# A nanobody against a Microbacterium DUF3846 domain-containing protein

The target, a DUF3846 domain-containing protein from Microbacterium: MVQGIIIPADNTAPLRTSMLDSLEDCQRAVGGWIEAVDIPDLGVTMYVNDEGLIRDLPFNRRATFLWRFHVPQARDARLVGDVAVVGLTDDEGENTELPIELGRRLVEPGVYRVRTREHGGSRWHEEPIDRDDYLETVVWAALLQEMSPALEVRIERVEDESDQP

The starting nanobody, numbered sequentially along its chain: QLQLVESGGGLVQAGGSLRLSCTASGFAKRMGWFRQGPGKEREFVASIHISLNFSYYADSVKGRFTISRDNAKNTLYLQMNSLKSEDTAVYYCAAERLRSNTRGFEFDYWGKGTRVTVSS

In silico complex, binder last:
């Protein structure tokens, strides 16, 4: 039994948990034919709608920028429709559980901060505004990185930063 | 039945450039380029998932080749730069049908190929 998360294309809709054991479960959650794309740095696979050429589905801003931010080759990618997220699929193509830390970031409120550094530089600069939604922070970080390619961009959760004794 | 017609092959000097084209008669989930050199097995060169706009390259061509698509003309391109003698091959356009197996990585339709010869 594999728990995953659905990122709706409607940016006002909250993320939903769902049991995503089978390929059929993922197709049902997405509402169509799907493609699997990996985000290895997050330890996840996203199942995305692959019918965007023939269907007029809404742009999924949150899922698109999650992919672009973590996968440089996806910089021009455009995801449409609802997206299902599970742990990185195994060698047999079976779904695995979401990594615990990512699942927590996606469903729990938090305080997130964006930091930037010139490539090759030593000093991180802090963006002045904290955000409480992880995916909205990812969207901002991805847009900043696109506008300023010379910058290295990171997202930090404040709780992790303030967790020193 | 999807038909694929390649063009743009020819003779080119090492270090030169060439652009291949492939016109498709209908929609595909994924399109790509494969090649078969003299005495060799057919090998993957590059592919693009059409609706996702996500491209994939063989290590041997990364940084030198660029796959792209003109959706209005339903035409796939392969821009080949910094050509080497090892790039000499027959290049095949391939396409994966819409609504294929989600684990489908196999291309269903193939062109007849266009020959590229890189001379020193």
């Amino acid at each position: 039994m594999v728990q995953g998360i659905i990122i709706p294309a409607d940016n006002t809709a909250p993320l939903r948990t769902s049991m995503l054991d089978s390929l059929e479960d993922c197709q049902r959650a997405v509402g169509g034919w799907i493609e699997a794309v990996d985000i290895p740095d997050l330890g996840v696979t996203m199942y995305v709608n692959d019918e965007g050429l023939i269907r007029d589905l809404p742009f999924n801003r949150r899922a698109t920028f999650l992919w672009r931010f973590h996968v440089p080759q996806a910089r021009d990618a455009r995801l449409v429709g609802d997206v299902a997220v599970v742990g990185l699929t195994d060698d047999e193509g079976e779904n695995t559980e979401l990594p615990i830390e990512l699942g927590r970031r996606l469903v729990e409120p938090g305080v997130y901060r964006v930091r930037t550094r010139e490539h090759g530089g030593s000093r991180w600069h802090e963006e002045p505004i904290d955000r409480d939604d992880y995916l909205e922070t990812v969207v901002w970080a991805a847009l900043l990185q696109e506008m300023s390619p010379a910058l290295e961009v990171r997202i930090e959760r404040v709780e992790d930063e303030s967790d020193q004794p | 039945q999807l038909q694929l017609v390649e063009s743009g092959g020819g003779l080119v000097q090492a270090g030169g450039s060439l652009r291949l084209s492939c016109t498709a008669s209908g929609f595909a989930k994924r399109m790509g380029w494969f090649r078969q050199g003299p005495g060799k097995e057919r090998e993957f060169v590059a592919s693009i998932h059409i609706s996702l706009n996500f491209s994939y390259y063989a290590d041997s061509v990364k940084g030198r080749f660029t796959i792209s698509r003109d959706n209005a003309k339903n035409t796939l391109y392969l821009q080949m730069n910094s050509l080497k003698s090892e790039d000499t091959a027959v290049y095949y356009c391939a396409a994966e049908r819409l609504r294929s197996n989600t684990r489908g990585f196999e291309f269903d339709y193939w062109g007849k190929g266009t020959r590229v010869t890189v001379s020193s």

All structures and binding outcomes described here are computed, not measured.

## Binder side chains facing target E35, A36 and L53

The first variant, H49K+F54L, is set against the starting design, and the predicted advantage lies heavily with the start, which remains the working design. Binder H49 originally rests against target E35 and D50, and binder F54 against target W67, Q73 and A74. Lysine might seem a natural partner for the acidic pair, but the variant cannot be placed reliably on the target. Either edit, or both, could be responsible.

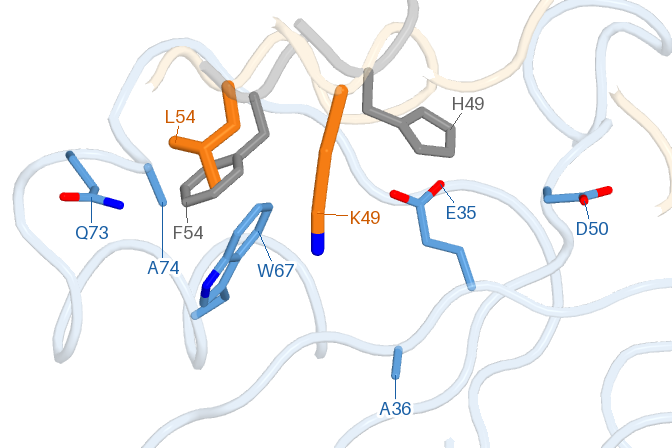
H49K+F54L, with old side chains in gray, new ones in orange and target E35, A36, D50, W67, Q73 and A74 in blue. In every panel, a dashed line is a polar contact in that particular model; some don't hold up in repeat predictions, and the text doesn't count them.

Once R103F is made, the binder is expected to grip the target far more loosely than the working design does. Binder R103 only grazes target A36, Y47 and T89, yet with phenylalanine there is no dependable model of the complex. Such light contacts do not explain so large a loss.

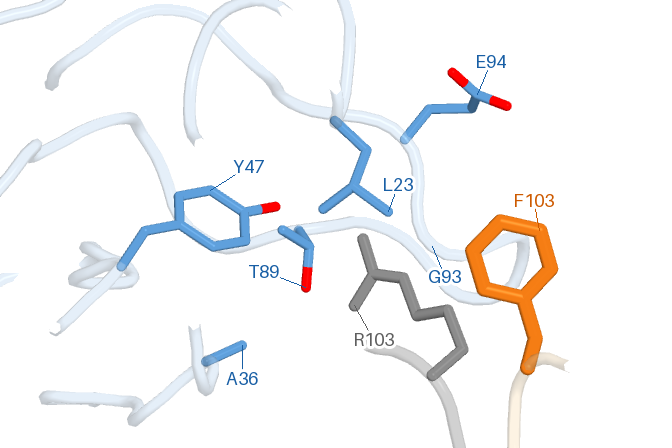
R103F, laid onto the earlier design's pose, near target L23, A36, Y47 and T89.

The binder with I50L is predicted to bind more avidly than the working design, and the edit is carried forward. Both isoleucine and leucine lie against target L53, so the hydrophobic partner is unchanged. Moving the side chain's branch one carbon away from the backbone may ease the fit, though the contacts do not reveal the reason.

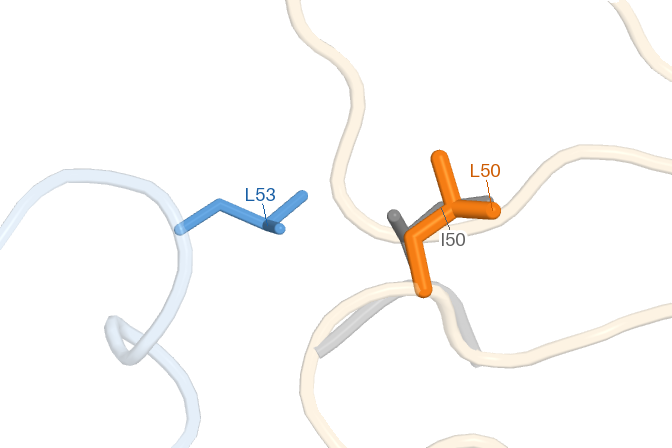
I50L beside target L53.

Benchmarked against the working design, which now carries L50, the H49Y variant ranks far lower for predicted binding. Histidine's fit against target E35 and D50 gives way to a complex with no trustworthy arrangement. Tyrosine keeps a ring but is longer and cannot become positively charged, which may suit this acidic spot poorly.

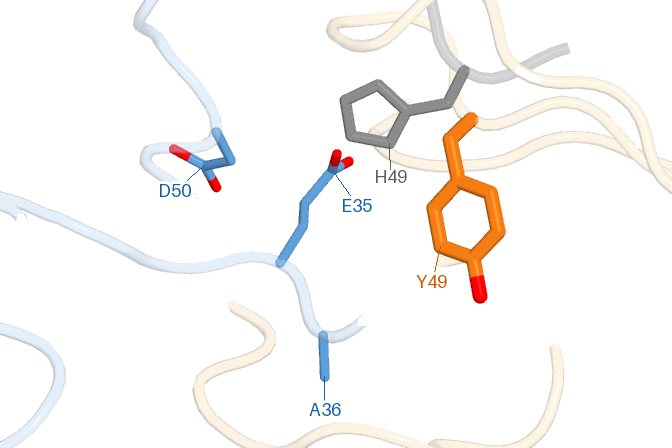
H49Y beside target E35, A36 and D50.

Between H49N+S100F and the working design, the prediction strongly favors the working design. Before the edits, binder H49 meets target E35 and D50, while binder S100 merely brushes target W33. Afterward no convincing binding geometry emerges, and this variant alone cannot apportion the loss.

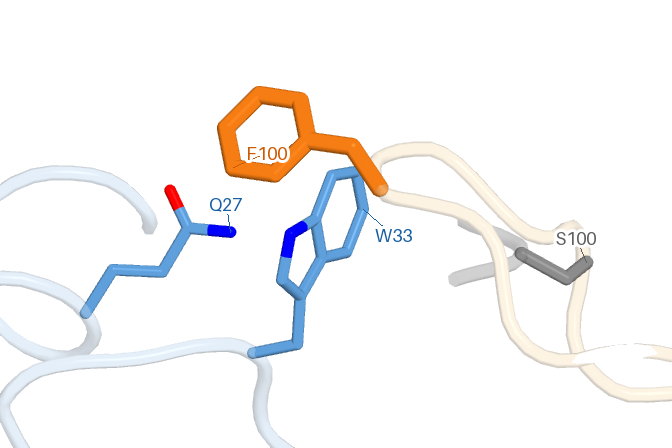
S100F, laid onto the earlier design's pose, near target Q27 and W33.

With H49N alone, the binder is again expected to hold the target far more loosely than the working design does. The complex is again uncertain, so this edit suffices for a large loss, and the effect of S100F remains unknown. Since both the smaller asparagine and the larger tyrosine fare badly, the site by target E35 and D50 seems to need histidine's particular shape and polarity.

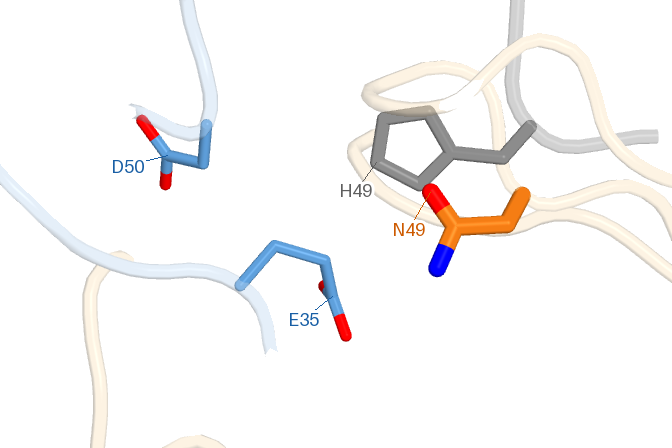
H49N beside target E35 and D50.

## The binder loops around target L23, A36 and G52

The F27V+T102I variant should, by prediction, bind more avidly than the working design, and it takes over that role. Binder position 27 trades contact with target I54 for contact with L53. Binder T102 touches target L23 and I34 in the starting model but has no consistent partner in the I50L design. I102 nestles against both and forms a backbone-to-backbone hydrogen bond with target A36. A fully nonpolar side chain plausibly suits this hydrophobic patch, although this comparison cannot divide the credit between the edits.

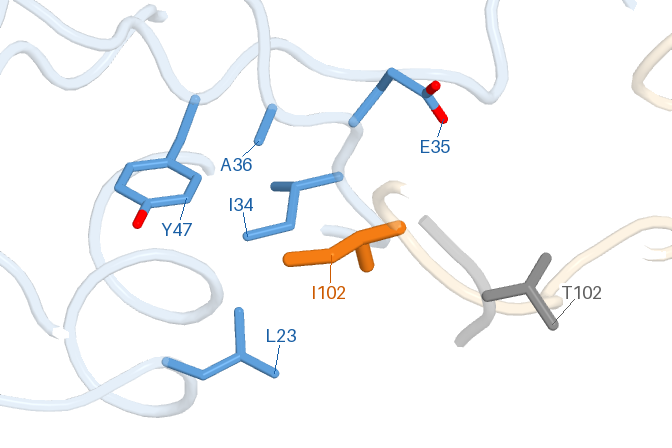
T102I, with the old binder laid onto the new pose, among target L23, I34, E35, A36 and Y47.

Compared with this new working design, S51W+N101Y ranks far lower for computed binding. Binder S51 hydrogen-bonds to the backbone of target G52, and binder N101 makes only glancing contact with target E35. With bulky aromatics at both positions, the binder finds no reliable placement. Crowding at the serine's site is a possible cause, but the tyrosine may also contribute.

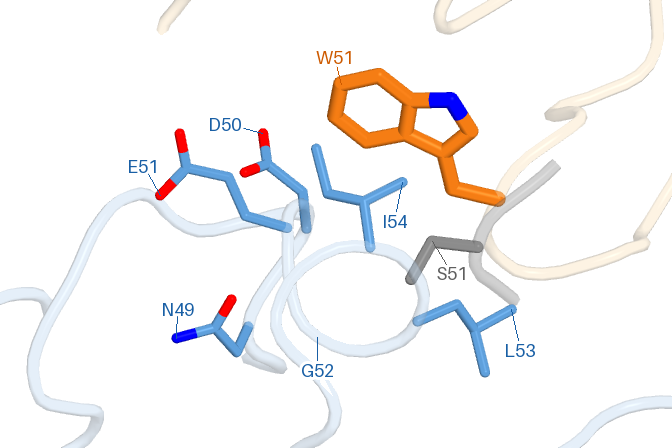
S51W beside the target stretch from N49 to I54.

For N53K+R103Q versus the working design, the predicted advantage goes to the working design by a wide margin. Binder N53 hydrogen-bonds to the backbone of target D76, whereas K53 has no lasting partner. Binder R103 by now lies against target A36, forms a salt bridge with D38 and hydrogen-bonds to T89.

In the variant the binder shifts. Q103 sits against target V48, L53 and V80, with hydrogen bonds to the target backbone at N49, G52, L53 and V80. Meanwhile binder S51 loses its bond to target G52, and binder I102 its bond to target A36. New contacts at one residue apparently do not make up for a rearranged interface, though neither edit can be singled out.

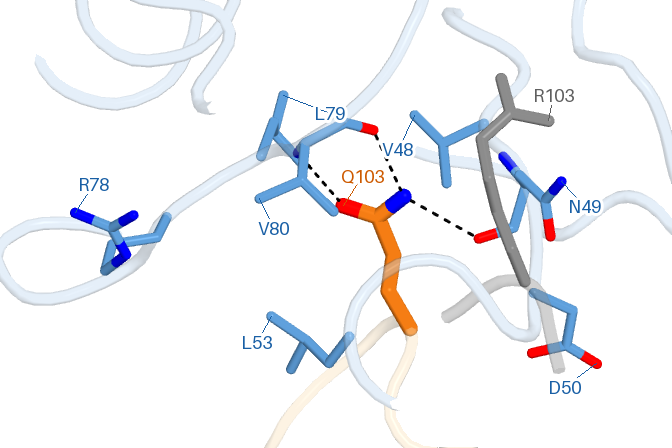
R103Q, with the old binder laid onto the new pose, near target V48, N49, L53 and V80.

Once F107P is made, the binder is predicted to grip more tightly than the working design does, and the edit is kept. Neither residue at binder position 107 touches the target consistently, but elsewhere binder K29 gains close contact with target D50. Proline restricts the backbone and may help hold the binder's third loop in a useful shape. Any such effect would be indirect, and the contacts do not establish it.

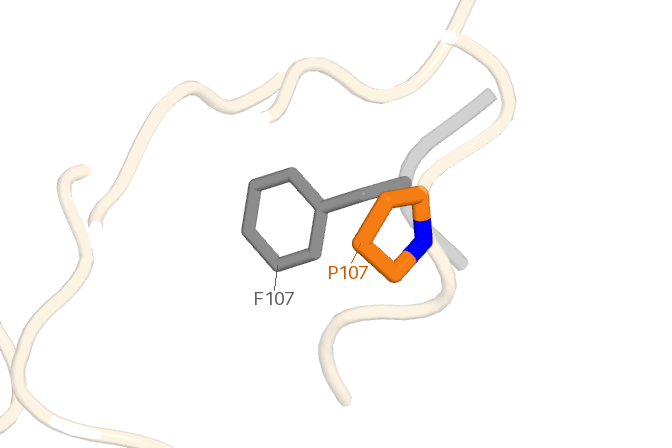
F107P, with no target residue close enough to be drawn.

## Binder position 51 and the target loop at G52

The binder with S51F is expected to bind far less avidly than the working design, which now includes P107. Phenylalanine spreads over target D50, L53 and I54 but gives up the hydrogen bond to the backbone of G52. Binder V27 also parts from target L53, and binder R103 no longer rests on target A36. The ring seems to gain its surface at the expense of the surrounding fit.

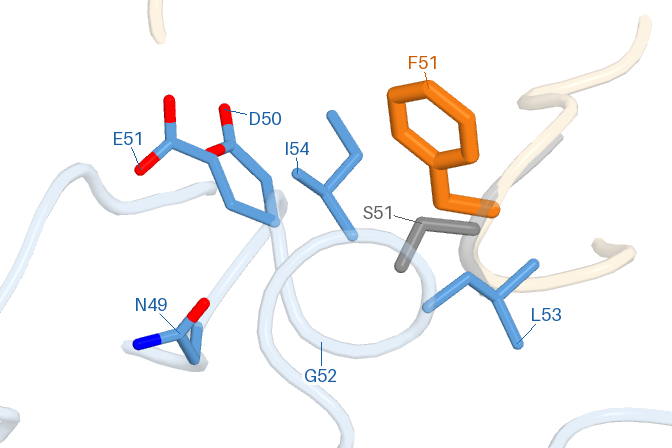
S51F beside target D50, G52, L53 and I54.

Set against the working design, S51K also ranks far lower for modelled binding. Lysine loses the bond to target G52 and only skims D50 and L53, forming no salt bridge despite the nearby acid. Binder V27, K29 and L52 lose their packing against target L53, D50 and W67, respectively. Taken together, the tryptophan, phenylalanine and lysine variants suggest that this site needs a small side chain able to bond to the target backbone.

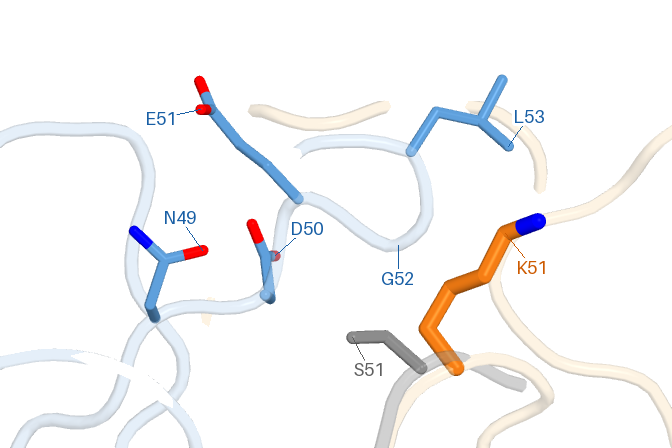
S51K beside the target stretch from N49 to L53.

## The binder's third loop along target L23, W33 and I34

Weighing I102W against the working design gives the predicted advantage to the working design. Tryptophan keeps isoleucine's contacts with target L23, I34 and A36, preserves the backbone hydrogen bond to A36 and also reaches Y47. The contacts therefore do not explain the decline, although the large, rigid ring may fit less comfortably than a compact aliphatic group.

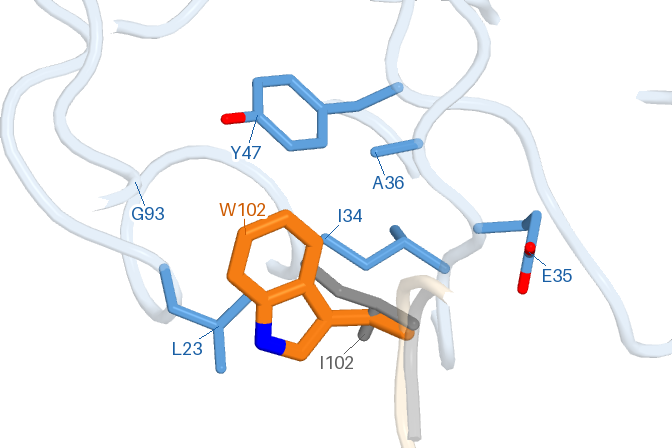
I102W among target L23, I34, A36 and Y47.

With L98Y+I102F in place, the modelled grip is far looser than that of the working design. Binder F102 reaches the same target residues as tryptophan does, while Y98 loses leucine's contact with target I54. Binder S51 moves its hydrogen bond from the backbone of target G52 to that of D50 and now simply leans on G52. Binder V27 and L52 lose their hold on target L53 and W67, respectively. The disturbance is widespread and cannot be assigned to either edit alone.

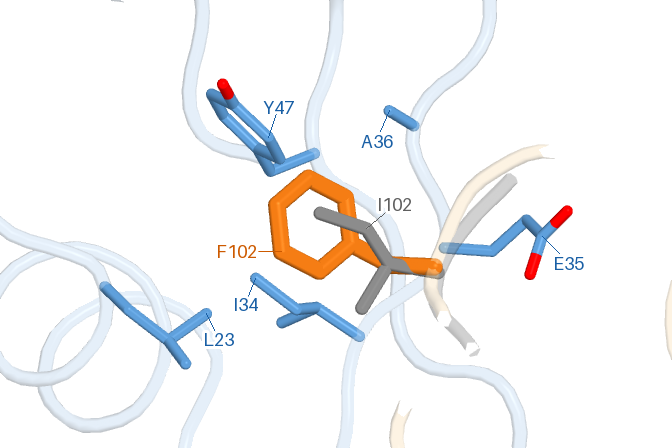
I102F among target L23, I34, E35, A36 and Y47.

The binder with R99F is predicted to bind about as avidly as the working design, so R99 stays. Arginine lies against target W33 and forms a salt bridge with E51, whereas phenylalanine makes close contact with W33, E51 and I54. The added packing may roughly repay the lost charge pair.

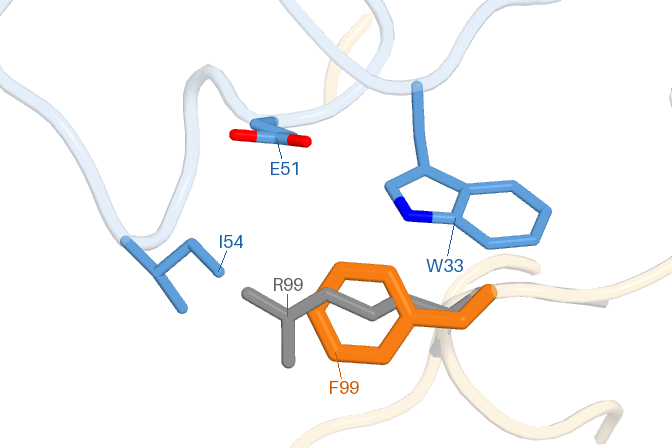
R99F beside target W33, E51 and I54.

## Contacts with target L53 and the strand from I34 to A36

Benchmarked against the working design, L50Y ranks about equally for predicted binding and is not adopted. In the current model, binder L50 only just reaches target L53, and tyrosine meets it more fully. However, binder V27, K29 and F54 lose their packing against target L53, D50 and V71, respectively, so gains and losses may cancel.

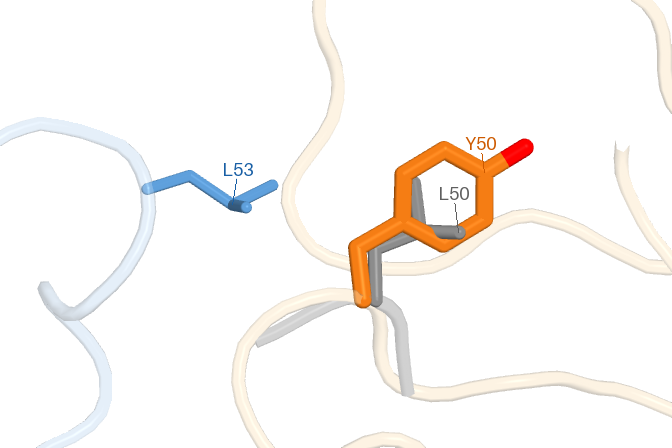
L50Y beside target L53.

When H49K alone faces the working design, the computed advantage lies firmly with the working design. Lysine forms a salt bridge with target E35 and a hydrogen bond to the backbone of A36, but lacks histidine's contact with D50. Binder L52 and R99 gain packing against target V37 and E51, respectively, while binder V27 leaves target L53 and binder S51 loses its bond to target G52. As with tyrosine and asparagine, the likely lesson is that histidine's fit is hard to replace, even with a complementary charge.

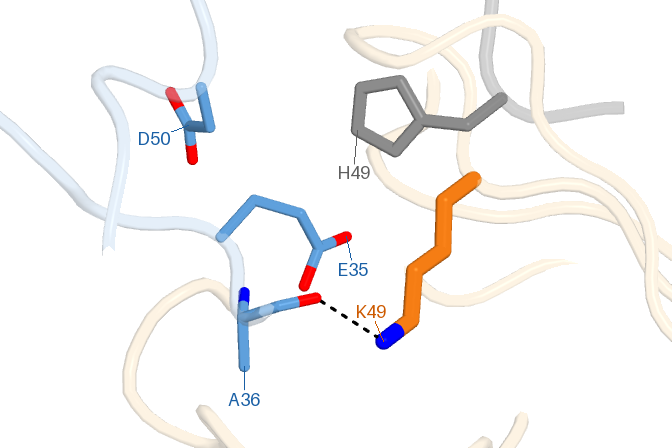
H49K beside target E35, A36 and D50.

Once I102T restores the original threonine, the binder is expected to grip more loosely than the working design does. Binder position 102 loses its contacts with target L23, I34 and A36, along with the backbone hydrogen bond. Binder K29, F54 and R103 also stop packing against target D50, V71 and A36, respectively. This reversal isolates a benefit of I102, probably from anchoring the loop on the hydrophobic patch, and leaves the separate value of V27 unknown.

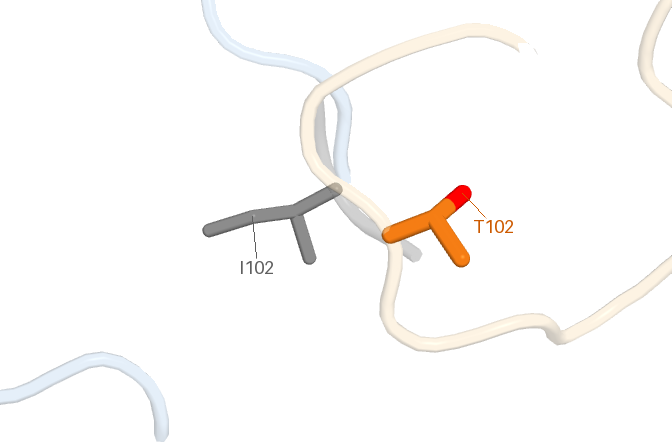
I102T, with the old binder laid onto the new pose and no target residue close enough to be drawn.

## The interface as a whole

The best design carries F27V+I50L+T102I+F107P. Its interface is modelled with confidence, and its predicted binding is far better than that of the start.

Its sequence: QLQLVESGGGLVQAGGSLRLSCTASGVAKRMGWFRQGPGKEREFVASIHLSLNFSYYADSVKGRFTISRDNAKNTLYLQMNSLKSEDTAVYYCAAERLRSNIRGFEPDYWGKGTRVTVSS

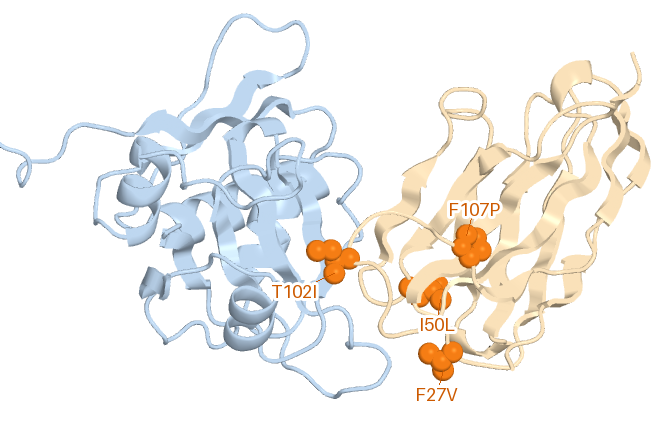
The final complex, with the target in pale blue, the binder in pale orange and the side chains of F27V+I50L+T102I+F107P as orange spheres.

At target E35 and D50, the predictions favor histidine at binder position 49, with binder K29 and R30 supplying the salt bridges. At binder position 51 they favor a small serine bonded to the backbone of target G52. For the patch formed by target L23, I34 and A36, they prefer isoleucine at binder position 102 to polar threonine or bulky tryptophan. They also favor keeping binder R103, which pairs with target D38 and T89.

Binder L52 and F54 cover the surface around target W67, binder N53 bonds to the backbone of target D76, and binder V27 and L98 give target L53 and I54 nonpolar partners, though none of these positions is tested alone. Leucine at binder position 50 and proline at 107 improve predicted binding with little or no direct contact. Tyrosine is tolerated at binder position 50, as is phenylalanine at 99.

The predictions argue against replacing binder H49, placing long or bulky side chains at position 51, or removing the arginine at 103. Above all, they favor preserving the existing fit over adding a ring or a charge whose new contacts unsettle the rest of the interface.